Student: The site on this Roseobacteraceae thioredoxin mixes aromatic and aliphatic side chains with acidic ones. How can an antibody Fv cover the greasy parts while accommodating the charges?

The target is: MVDYIDDTDFDAKVLKSDTINVVLFRATWAGSSNFAYLDLERAEKSFPQTAKAFYLDMDYSVKVPQTYSVNIYPTFLVFQNGKEVFRYPSWPAPIDILGWISDLKD

The starting Fv, numbered sequentially along each chain, is: VH: QVQLQQPGAELVKPGASVKLSCKASGYTFIDFYTHWVKQRPGRGLEWIGRINPRYDITKYNEKFKSKATLTVDKPSSTAYMQLSSLTSEDSAVYYCARGTLPVYSSIDYWGQGTTLTVSS VL: QAVVTQESALTTSPGETVTLTCRSSTGAVTDGHYVNWVQEKPDHLFTGLIGGGNYRFPGVPARFSGSLIGDKAALTITGAQTEDEAIYFCALREDSLLVFGGGTKLTVL

Backbone model:
Amino acid sequence: MVDYIDDTDFDAKVLKSDTINVVLFRATWAGSSNFAYLDLERAEKSFPQTAKAFYLDMDYSVKVPQTYSVNIYPTFLVFQNGKEVFRYPSWPAPIDILGWISDLKD
Amino acid sequence: QVQLQQPGAELVKPGASVKLSCKASGYTFIDFYTHWVKQRPGRGLEWIGRINPRYDITKYNEKFKSKATLTVDKPSSTAYMQLSSLTSEDSAVYYCARGTLPVYSSIDYWGQGTTLTVSS
Amino acid sequence: QAVVTQESALTTSPGETVTLTCRSSTGAVTDGHYVNWVQEKPDHLFTGLIGGGNYRFPGVPARFSGSLIGDKAALTITGAQTEDEAIYFCALREDSLLVFGGGTKLTVL
Repeated sequence: MVDYIDDTDFDAKVLKSDTINVVLFRATWAGSSNFAYLDLERAEKSFPQTAKAFYLDMDYSVKVPQTYSVNIYPTFLVFQNGKEVFRYPSWPAPIDILGWISDLKD
Repeated sequence: QVQLQQPGAELVKPGASVKLSCKASGYTFIDFYTHWVKQRPGRGLEWIGRINPRYDITKYNEKFKSKATLTVDKPSSTAYMQLSSLTSEDSAVYYCARGTLPVYSSIDYWGQGTTLTVSS
Repeated sequence: QAVVTQESALTTSPGETVTLTCRSSTGAVTDGHYVNWVQEKPDHLFTGLIGGGNYRFPGVPARFSGSLIGDKAALTITGAQTEDEAIYFCALREDSLLVFGGGTKLTVL
């Protein structure tokens, strides 16, 4: 399941979590963001128990996108141990989200 | 124009270490993986590992985990591979190559390779 | 560890269509292997051809195409040319790793 987060719960669920956290920054009004969300939802079904998926709506959350310099949507960020460890603005397909996670368990 | 520049040759003695360089130009270095590949006579290619230079995060082929160390110098857009405890089995051509971030196995540009000779 | 197998050698003629294959010891090659094809010409000149399974890199001639055929990945050269004489490697995404095949020497007579 890809869980909704916003400025109020990002710290607790993403930064202070002991999991690898994949966060999609999207705008739900935009059809282009639906493509990235579907890719994340499909990949999440194969996530290890040590990883979780989230999405954030950039129309309703301003602080987290500003803190991490997320200026375009959709954008993927990955967090581990309270730190950003990967980013990719979703331009072309295909994307290999499971490949991004695979570098991090070491 | 995308380029990955490597020294042409290195001659080293058994038991030593060597640090091979790969200077990137014509693209934003931290937006791509850098891979390292070994080629020995008989035309085989062995993947050594990759580094994401933005975060200094590496992934190694288990076969090379105790042999190779991948690093980067971001200001100079240069990737490095250090090979330790050299033996004659390390004599090979070593390439750096550029990988895309969305799909790490997508490798488009290659360096010309460094021929490493380990000789007593 | 996965073993990736290619034909050791193939011969074709100018204008003919030739197909090179790439198989994995772990099972059928799928879209999740994100197959990559690389050309090696004399003096260690490596050029990426196909990435992400079937995406032709910019500047690669349209006669090169990547696909899946049965349980294997395939590189098809439609209308082979004499300059296509080279060694061709496939590479597969296998369990967070990258695994190269043994390479196929293509001769164009």

Tutor: Burying hydrophobic surface generally pays, while burying a polar group without a partner costs. Every structure and binding effect here is a computed prediction, not a measurement.

Student: Would heavy-chain Tyr104→Pro with light-chain Tyr34→Phe bind better or worse than the start?

Tutor: Far better, as predicted, so this becomes the current lead. In CDR-H3, Tyr104 lies against target Gly99, whereas proline meets Trp100 and may stiffen the loop. In CDR-L1, phenylalanine gives up a hydrogen bond to the target's Ile95 backbone but packs against Ile95 as well as Asp96. Either replacement could be responsible.

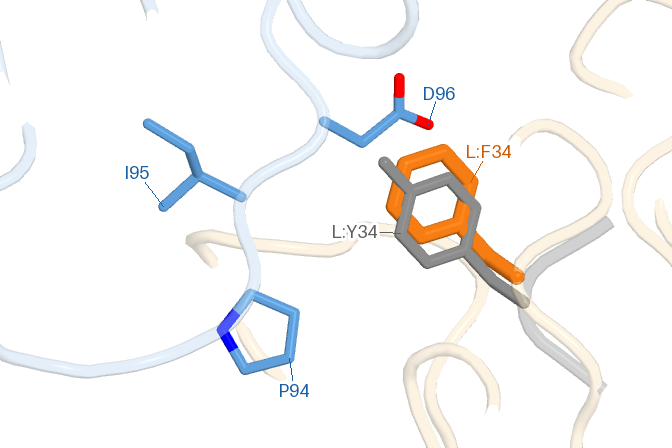
Light-chain Tyr34→Phe beside target Pro94, Ile95 and Asp96, with the old side chain gray, the new orange and the target blue. Dashes in these pictures mark polar contacts in a single prediction; the discussion ignores those that don't recur across predictions.

Student: Do heavy-chain Val103→Ile and light-chain Asp95→Gly help or harm?

Tutor: They help predicted binding, and both join the current lead. The longer CDR-H3 side chain keeps target Pro94 and Ile95 and also reaches Asp96. Light-chain position 95 in CDR-L3 makes no lasting contact either way, though removing its charge might suit this acidic site.

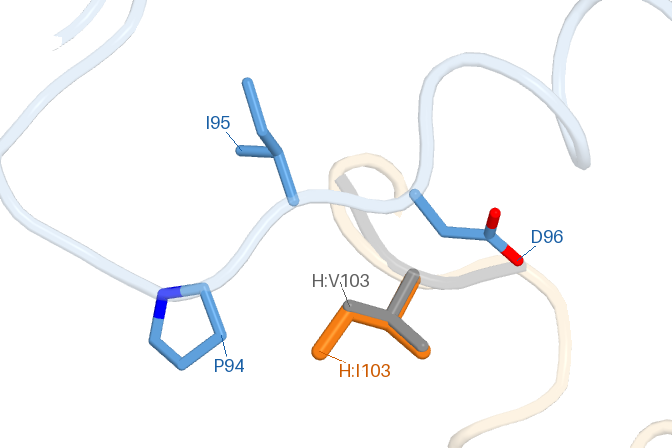
Heavy-chain Val103→Ile with target Pro94, Ile95 and Asp96.

Student: Is heavy-chain Tyr33→Asn with Arg50→Asn a gain, a loss or neutral?

Tutor: A large predicted loss. In the current lead, Tyr33 of CDR-H1 rests on target Phe86, and Arg50 of CDR-H2 forms a salt bridge with target Asp103. Asparagine offers neither ring nor charge, but the variant's pose is too uncertain to describe new contacts.

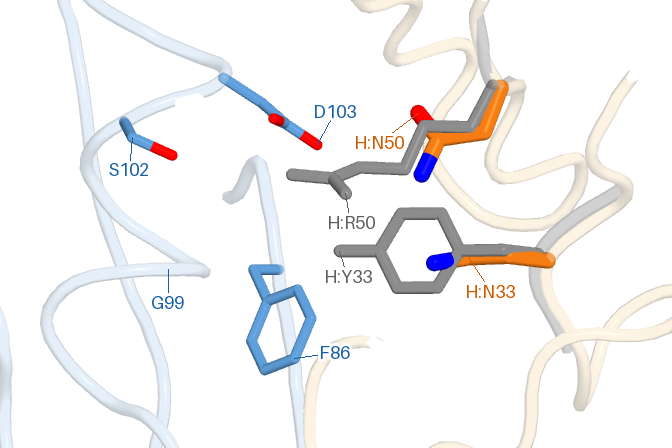
Heavy-chain Arg50→Asn and Tyr33→Asn, overlaid on the earlier pose, with target Phe86, Gly99, Ser102 and Asp103.

Student: Does binding get better or worse with heavy-chain Tyr55→Phe and Leu101→Glu?

Tutor: Much worse, the predictions say. In CDR-H2, phenylalanine still covers the target strand from Glu84 to Phe86, but loses the hydrogen bonds to Glu84 and the Arg87 backbone. In CDR-H3, glutamate keeps the backbone bond to target Trp100 but loses leucine's contact with Phe86. A carboxylate probably suits that aromatic patch poorly.

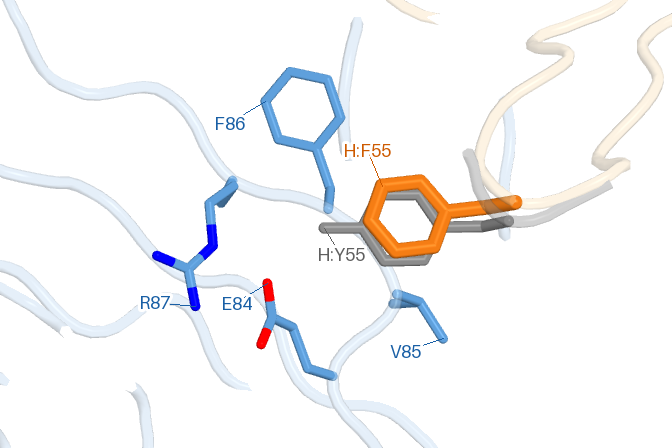
Heavy-chain Tyr55→Phe with target Glu84, Val85, Phe86 and Arg87.

Student: What is your verdict on heavy-chain Pro102→Val with light-chain Tyr55→Trp?

Tutor: Strongly unfavourable; predicted binding falls. Yet valine preserves this CDR-H3 position's packing on target Tyr88 and Ile95 and its backbone bonds to Asp96 and Trp100. Neither CDR-L2 residue holds a contact. The replaced residues' contacts don't explain the drop, though proline may help set the loop's shape.

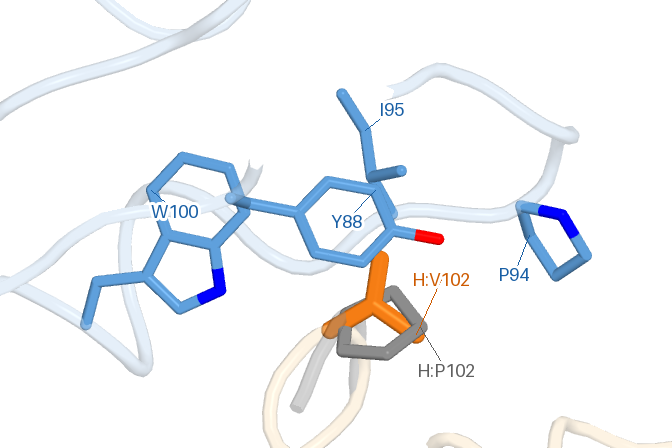
Heavy-chain Pro102→Val with target Tyr88, Pro94, Ile95 and Trp100.

Student: Do heavy-chain Ile57→Lys and light-chain Arg93→Leu reduce affinity?

Tutor: Yes, predicted affinity drops sharply. Lysine in CDR-H2 still touches target Val85 and Leu104, but brings a charge to hydrophobic neighbours. Leucine in CDR-L3 only grazes target Asp96, where arginine forms a salt bridge. Both are plausible costs.

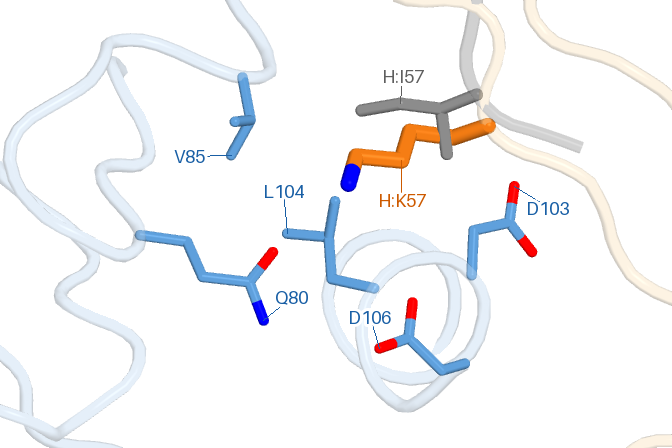
Heavy-chain Ile57→Lys with target Gln80, Val85, Asp103, Leu104 and Asp106.

Student: Would heavy-chain Ile57→Glu with light-chain Tyr55→Asn bind better or worse than the current lead?

Tutor: Far worse, as modelled. Glutamate keeps target Leu104 but loses Val85, and may be repelled by nearby Asp103. Heavy-chain Leu101 also leaves target Phe86, while the light-chain asparagine merely brushes target Pro94.

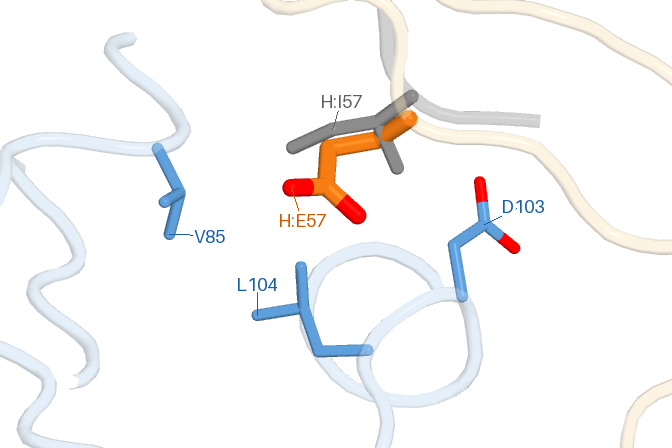
Heavy-chain Ile57→Glu with target Val85, Asp103 and Leu104.

Student: Do light-chain Tyr55→Phe and Ser96→Ala help or harm?

Tutor: Neither, really, in the predictions, so the current lead stays. Position 55 remains without a stable contact, and CDR-L3 position 96 skims target Ser102 either way. These hydroxyls appear to contribute little.

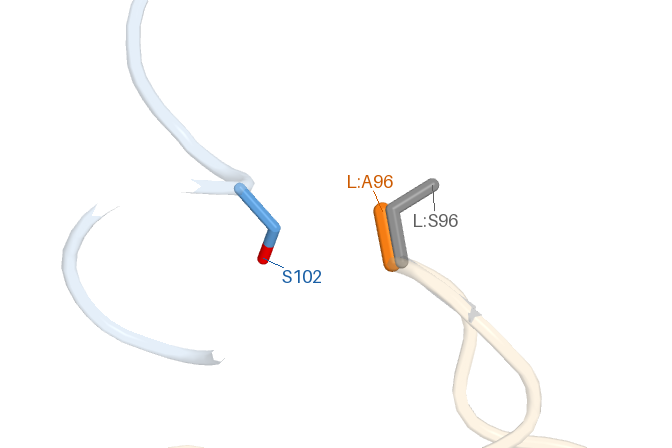
Light-chain Ser96→Ala with target Ser102.

Student: Gain, loss or neutral for heavy-chain Thr58→Arg with Leu101→Val?

Tutor: A predicted loss. In CDR-H2, arginine only grazes target Asp103, as threonine does, and forms no salt bridge. Valine retains the contact with target Phe86 and the backbone bond to Trp100, but heavy-chain Tyr33 slips off Phe86. The shorter side chain may fill this patch less well.

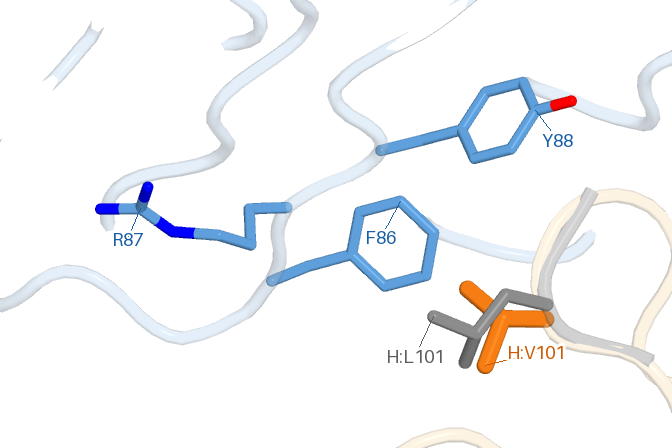
Heavy-chain Leu101→Val with target Phe86, Arg87 and Tyr88.

Student: Does binding improve or worsen with heavy-chain Pro104→Ile and light-chain Arg93→Ser?

Tutor: It is predicted to worsen greatly. Proline by now touches both target Gly99 and Trp100, whereas isoleucine keeps only Gly99. Serine loses the salt bridge to target Asp96, and heavy-chain Ile103 leaves target Ile95. Both designs lacking light-chain Arg93 fare badly, suggesting that Asp96 needs its positive partner.

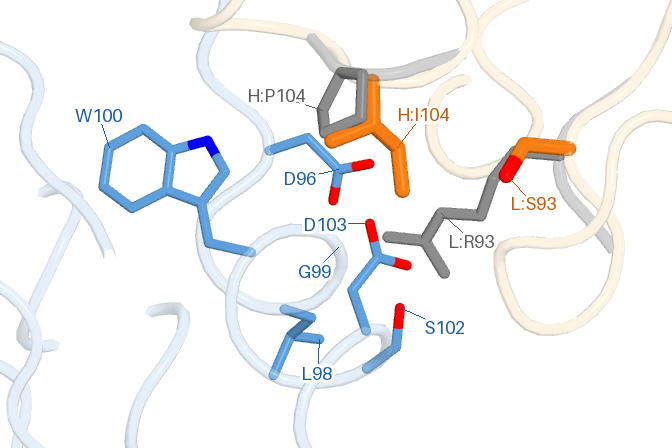
Heavy-chain Pro104→Ile and light-chain Arg93→Ser with target Asp96, Leu98, Gly99, Trp100, Ser102 and Asp103.

Student: How do you judge heavy-chain Tyr33→His with Pro102→Val?

Tutor: Unfavourable; computed binding goes down. Histidine gives up tyrosine's contact with target Phe86 and only brushes Asp103. Valine keeps proline's contacts and even adds target Pro92. A second setback with valine hints that proline's rigidity matters, though the replacement never appears alone.

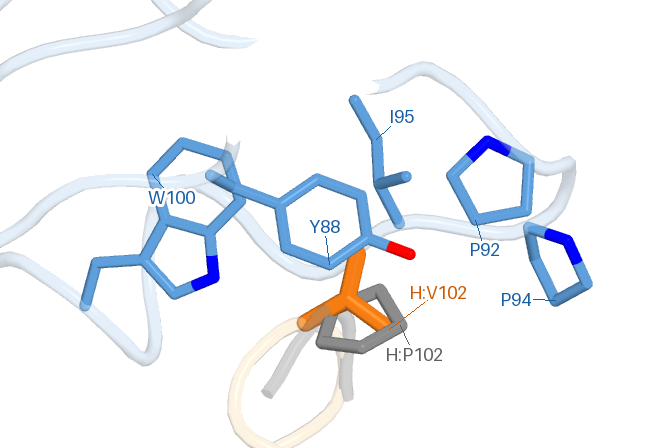
Heavy-chain Pro102→Val with target Tyr88, Pro92, Pro94, Ile95 and Trp100.

Student: Is affinity reduced by heavy-chain Ile57→Pro with light-chain Tyr55→Phe?

Tutor: Yes, predicted affinity falls steeply. Proline trades target Val85 for Asp103 while keeping Leu104, and heavy-chain Tyr55 loses its bond to the target's Arg87 backbone. The light-chain phenylalanine makes no firm contact and appears in the earlier neutral design, so proline is the likely cause, perhaps by distorting CDR-H2.

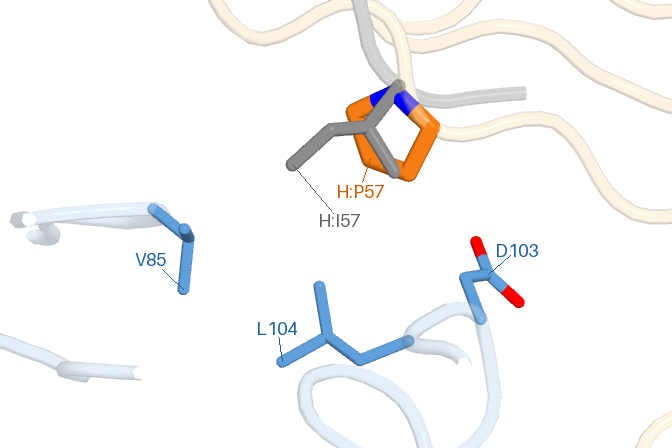
Heavy-chain Ile57→Pro with target Val85, Asp103 and Leu104.

Student: Would heavy-chain Asn52→Thr with light-chain Tyr55→Ile bind better or worse?

Tutor: Worse, by prediction. Threonine loses asparagine's glancing contact with target Phe86, while the light-chain isoleucine gains one with target Pro94. That exchange hardly explains the result; Asn52 may support the shape of CDR-H2.

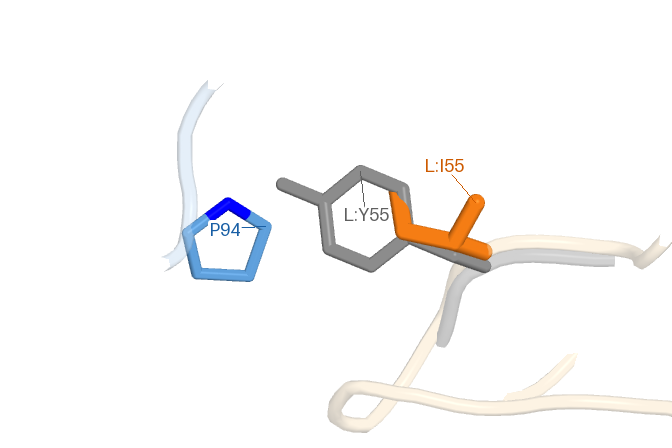
Light-chain Tyr55→Ile with target Pro94.

Student: Do heavy-chain Tyr55→Phe and Ile103→Thr help or harm?

Tutor: They harm predicted binding. Phenylalanine lies along target Glu84 to Arg87 but again forfeits tyrosine's hydrogen bonds. Threonine bonds to the target's Pro94 backbone, yet abandons isoleucine's packing on Pro94, Ile95 and Asp96. The new bond apparently cannot repay those combined losses.

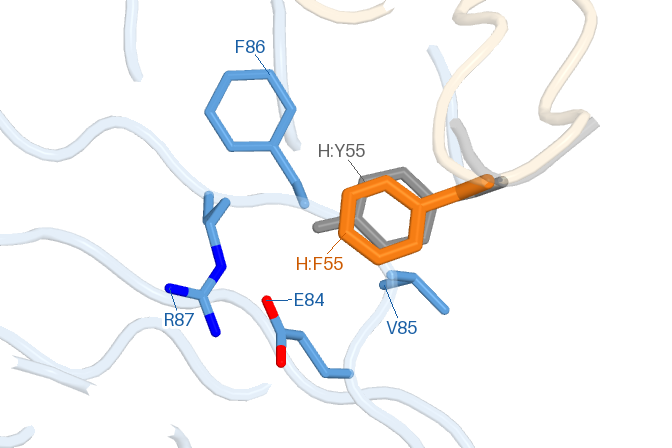
Heavy-chain Tyr55→Phe with target Glu84, Val85, Phe86 and Arg87.

Student: How would you label heavy-chain Arg50→Gly with Leu101→Pro?

Tutor: A large loss in the predictions. Glycine removes the salt bridge to target Asp103. Proline keeps the backbone bond to target Trp100 but packs against Tyr88 instead of Phe86. Losing the charge pair and uncovering Phe86 could each be costly.

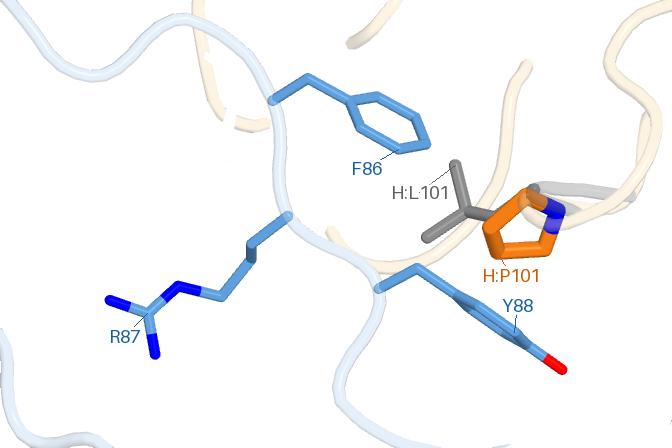
Heavy-chain Leu101→Pro with target Phe86, Arg87 and Tyr88.

Student: Does binding get better or worse with heavy-chain Tyr33→Trp and Arg54→Gly?

Tutor: Most likely far worse, as computed. Tryptophan lies against target Asp103 instead of Phe86, and glycine removes a faint CDR-H2 contact with target Arg87. Heavy-chain Ile57 also loses target Val85, so a bulkier ring or a looser loop may disturb the fit.

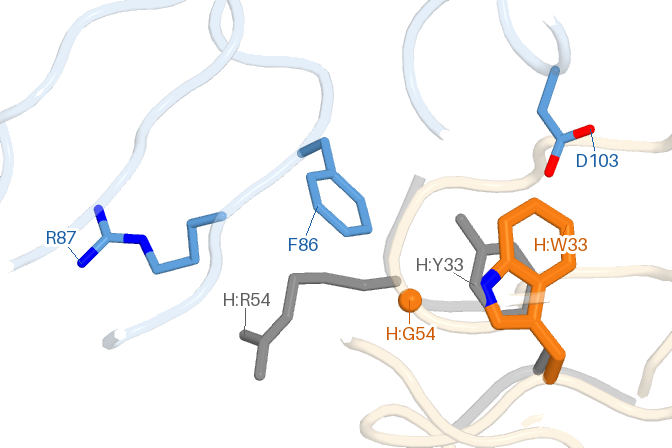
Heavy-chain Tyr33→Trp and Arg54→Gly with target Phe86, Arg87 and Asp103.

Student: Your verdict on heavy-chain Thr100→Gln with light-chain Tyr55→Asn?

Tutor: Favourable; predicted binding rises, and both enter the current lead. Neither the CDR-H3 nor the CDR-L2 position holds a contact before or after, so the cause is unclear. Heavy-chain Pro104 gains target Asp96, but does so in some poorer designs too. Heavy-chain Tyr33 leaves target Phe86, suggesting that contact is dispensable. The asparagine's presence here also points to heavy-chain Ile57→Glu as the trouble in their earlier pairing.

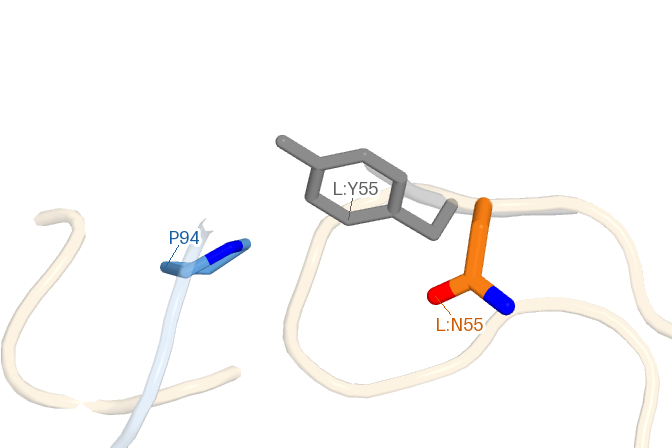
Light-chain Tyr55→Asn with target Pro94.

Student: Do heavy-chain Ile107→Leu and light-chain His33→Asn reduce affinity?

Tutor: No, predicted affinity seems steady, and the current lead stays. These CDR-H3 and CDR-L1 positions make no lasting target contact with either residue, which may explain their tolerance.

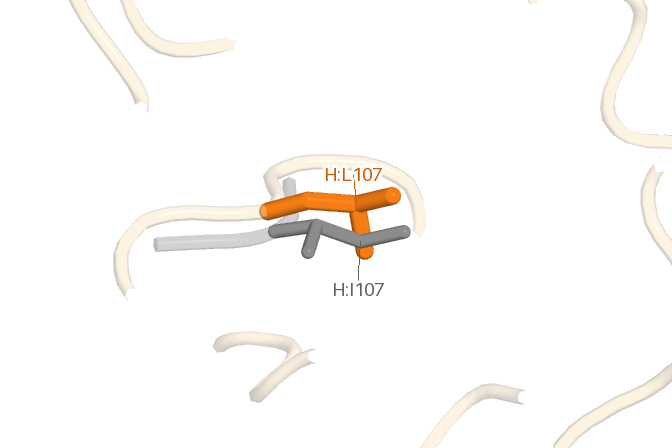
Heavy-chain Ile107→Leu, with no target residue near enough to draw.

Student: Which design is best overall?

Tutor: The one carrying heavy-chain Thr100→Gln, Val103→Ile and Tyr104→Pro with light-chain Tyr34→Phe, Tyr55→Asn and Asp95→Gly. It is predicted to bind far better than the start, with a confidently modelled interface.

Its sequence is: VH: QVQLQQPGAELVKPGASVKLSCKASGYTFIDFYTHWVKQRPGRGLEWIGRINPRYDITKYNEKFKSKATLTVDKPSSTAYMQLSSLTSEDSAVYYCARGQLPIPSSIDYWGQGTTLTVSS VL: QAVVTQESALTTSPGETVTLTCRSSTGAVTDGHFVNWVQEKPDHLFTGLIGGGNNRFPGVPARFSGSLIGDKAALTITGAQTEDEAIYFCALREGSLLVFGGGTKLTVL

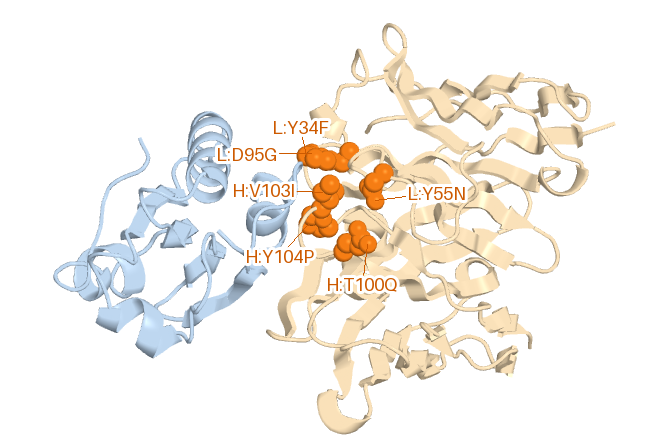
The whole final complex, with the target pale blue, the binder pale orange and side chains that differ from the start as orange spheres.

Student: So what does this target want from a binder?

Tutor: The predictions favour a hydrophobic centre with well-placed polar partners, although paired replacements leave individual contributions uncertain. Heavy-chain Leu101, Pro102, Ile103 and Pro104 cover target Phe86, Tyr88, the Pro92 to Asp96 loop, and the helix at Gly99 and Trp100, with backbone bonds to Asp96 and Trp100. Light-chain Phe34 adds a nonpolar ring against that target loop.

Around this centre, they favour heavy-chain Arg50 opposite target Asp103 and light-chain Arg93 opposite target Asp96. Heavy-chain position 55 appears to need tyrosine, whose hydroxyl can bond to the target strand, and position 57 an aliphatic side chain such as isoleucine against target Val85 and Leu104.

They argue against removing either arginine, putting a charge or proline at heavy-chain 57 or 101, making heavy-chain 103 polar, or giving up the CDR-H3 prolines. Keeping heavy-chain Tyr33 also looks safer than replacing it.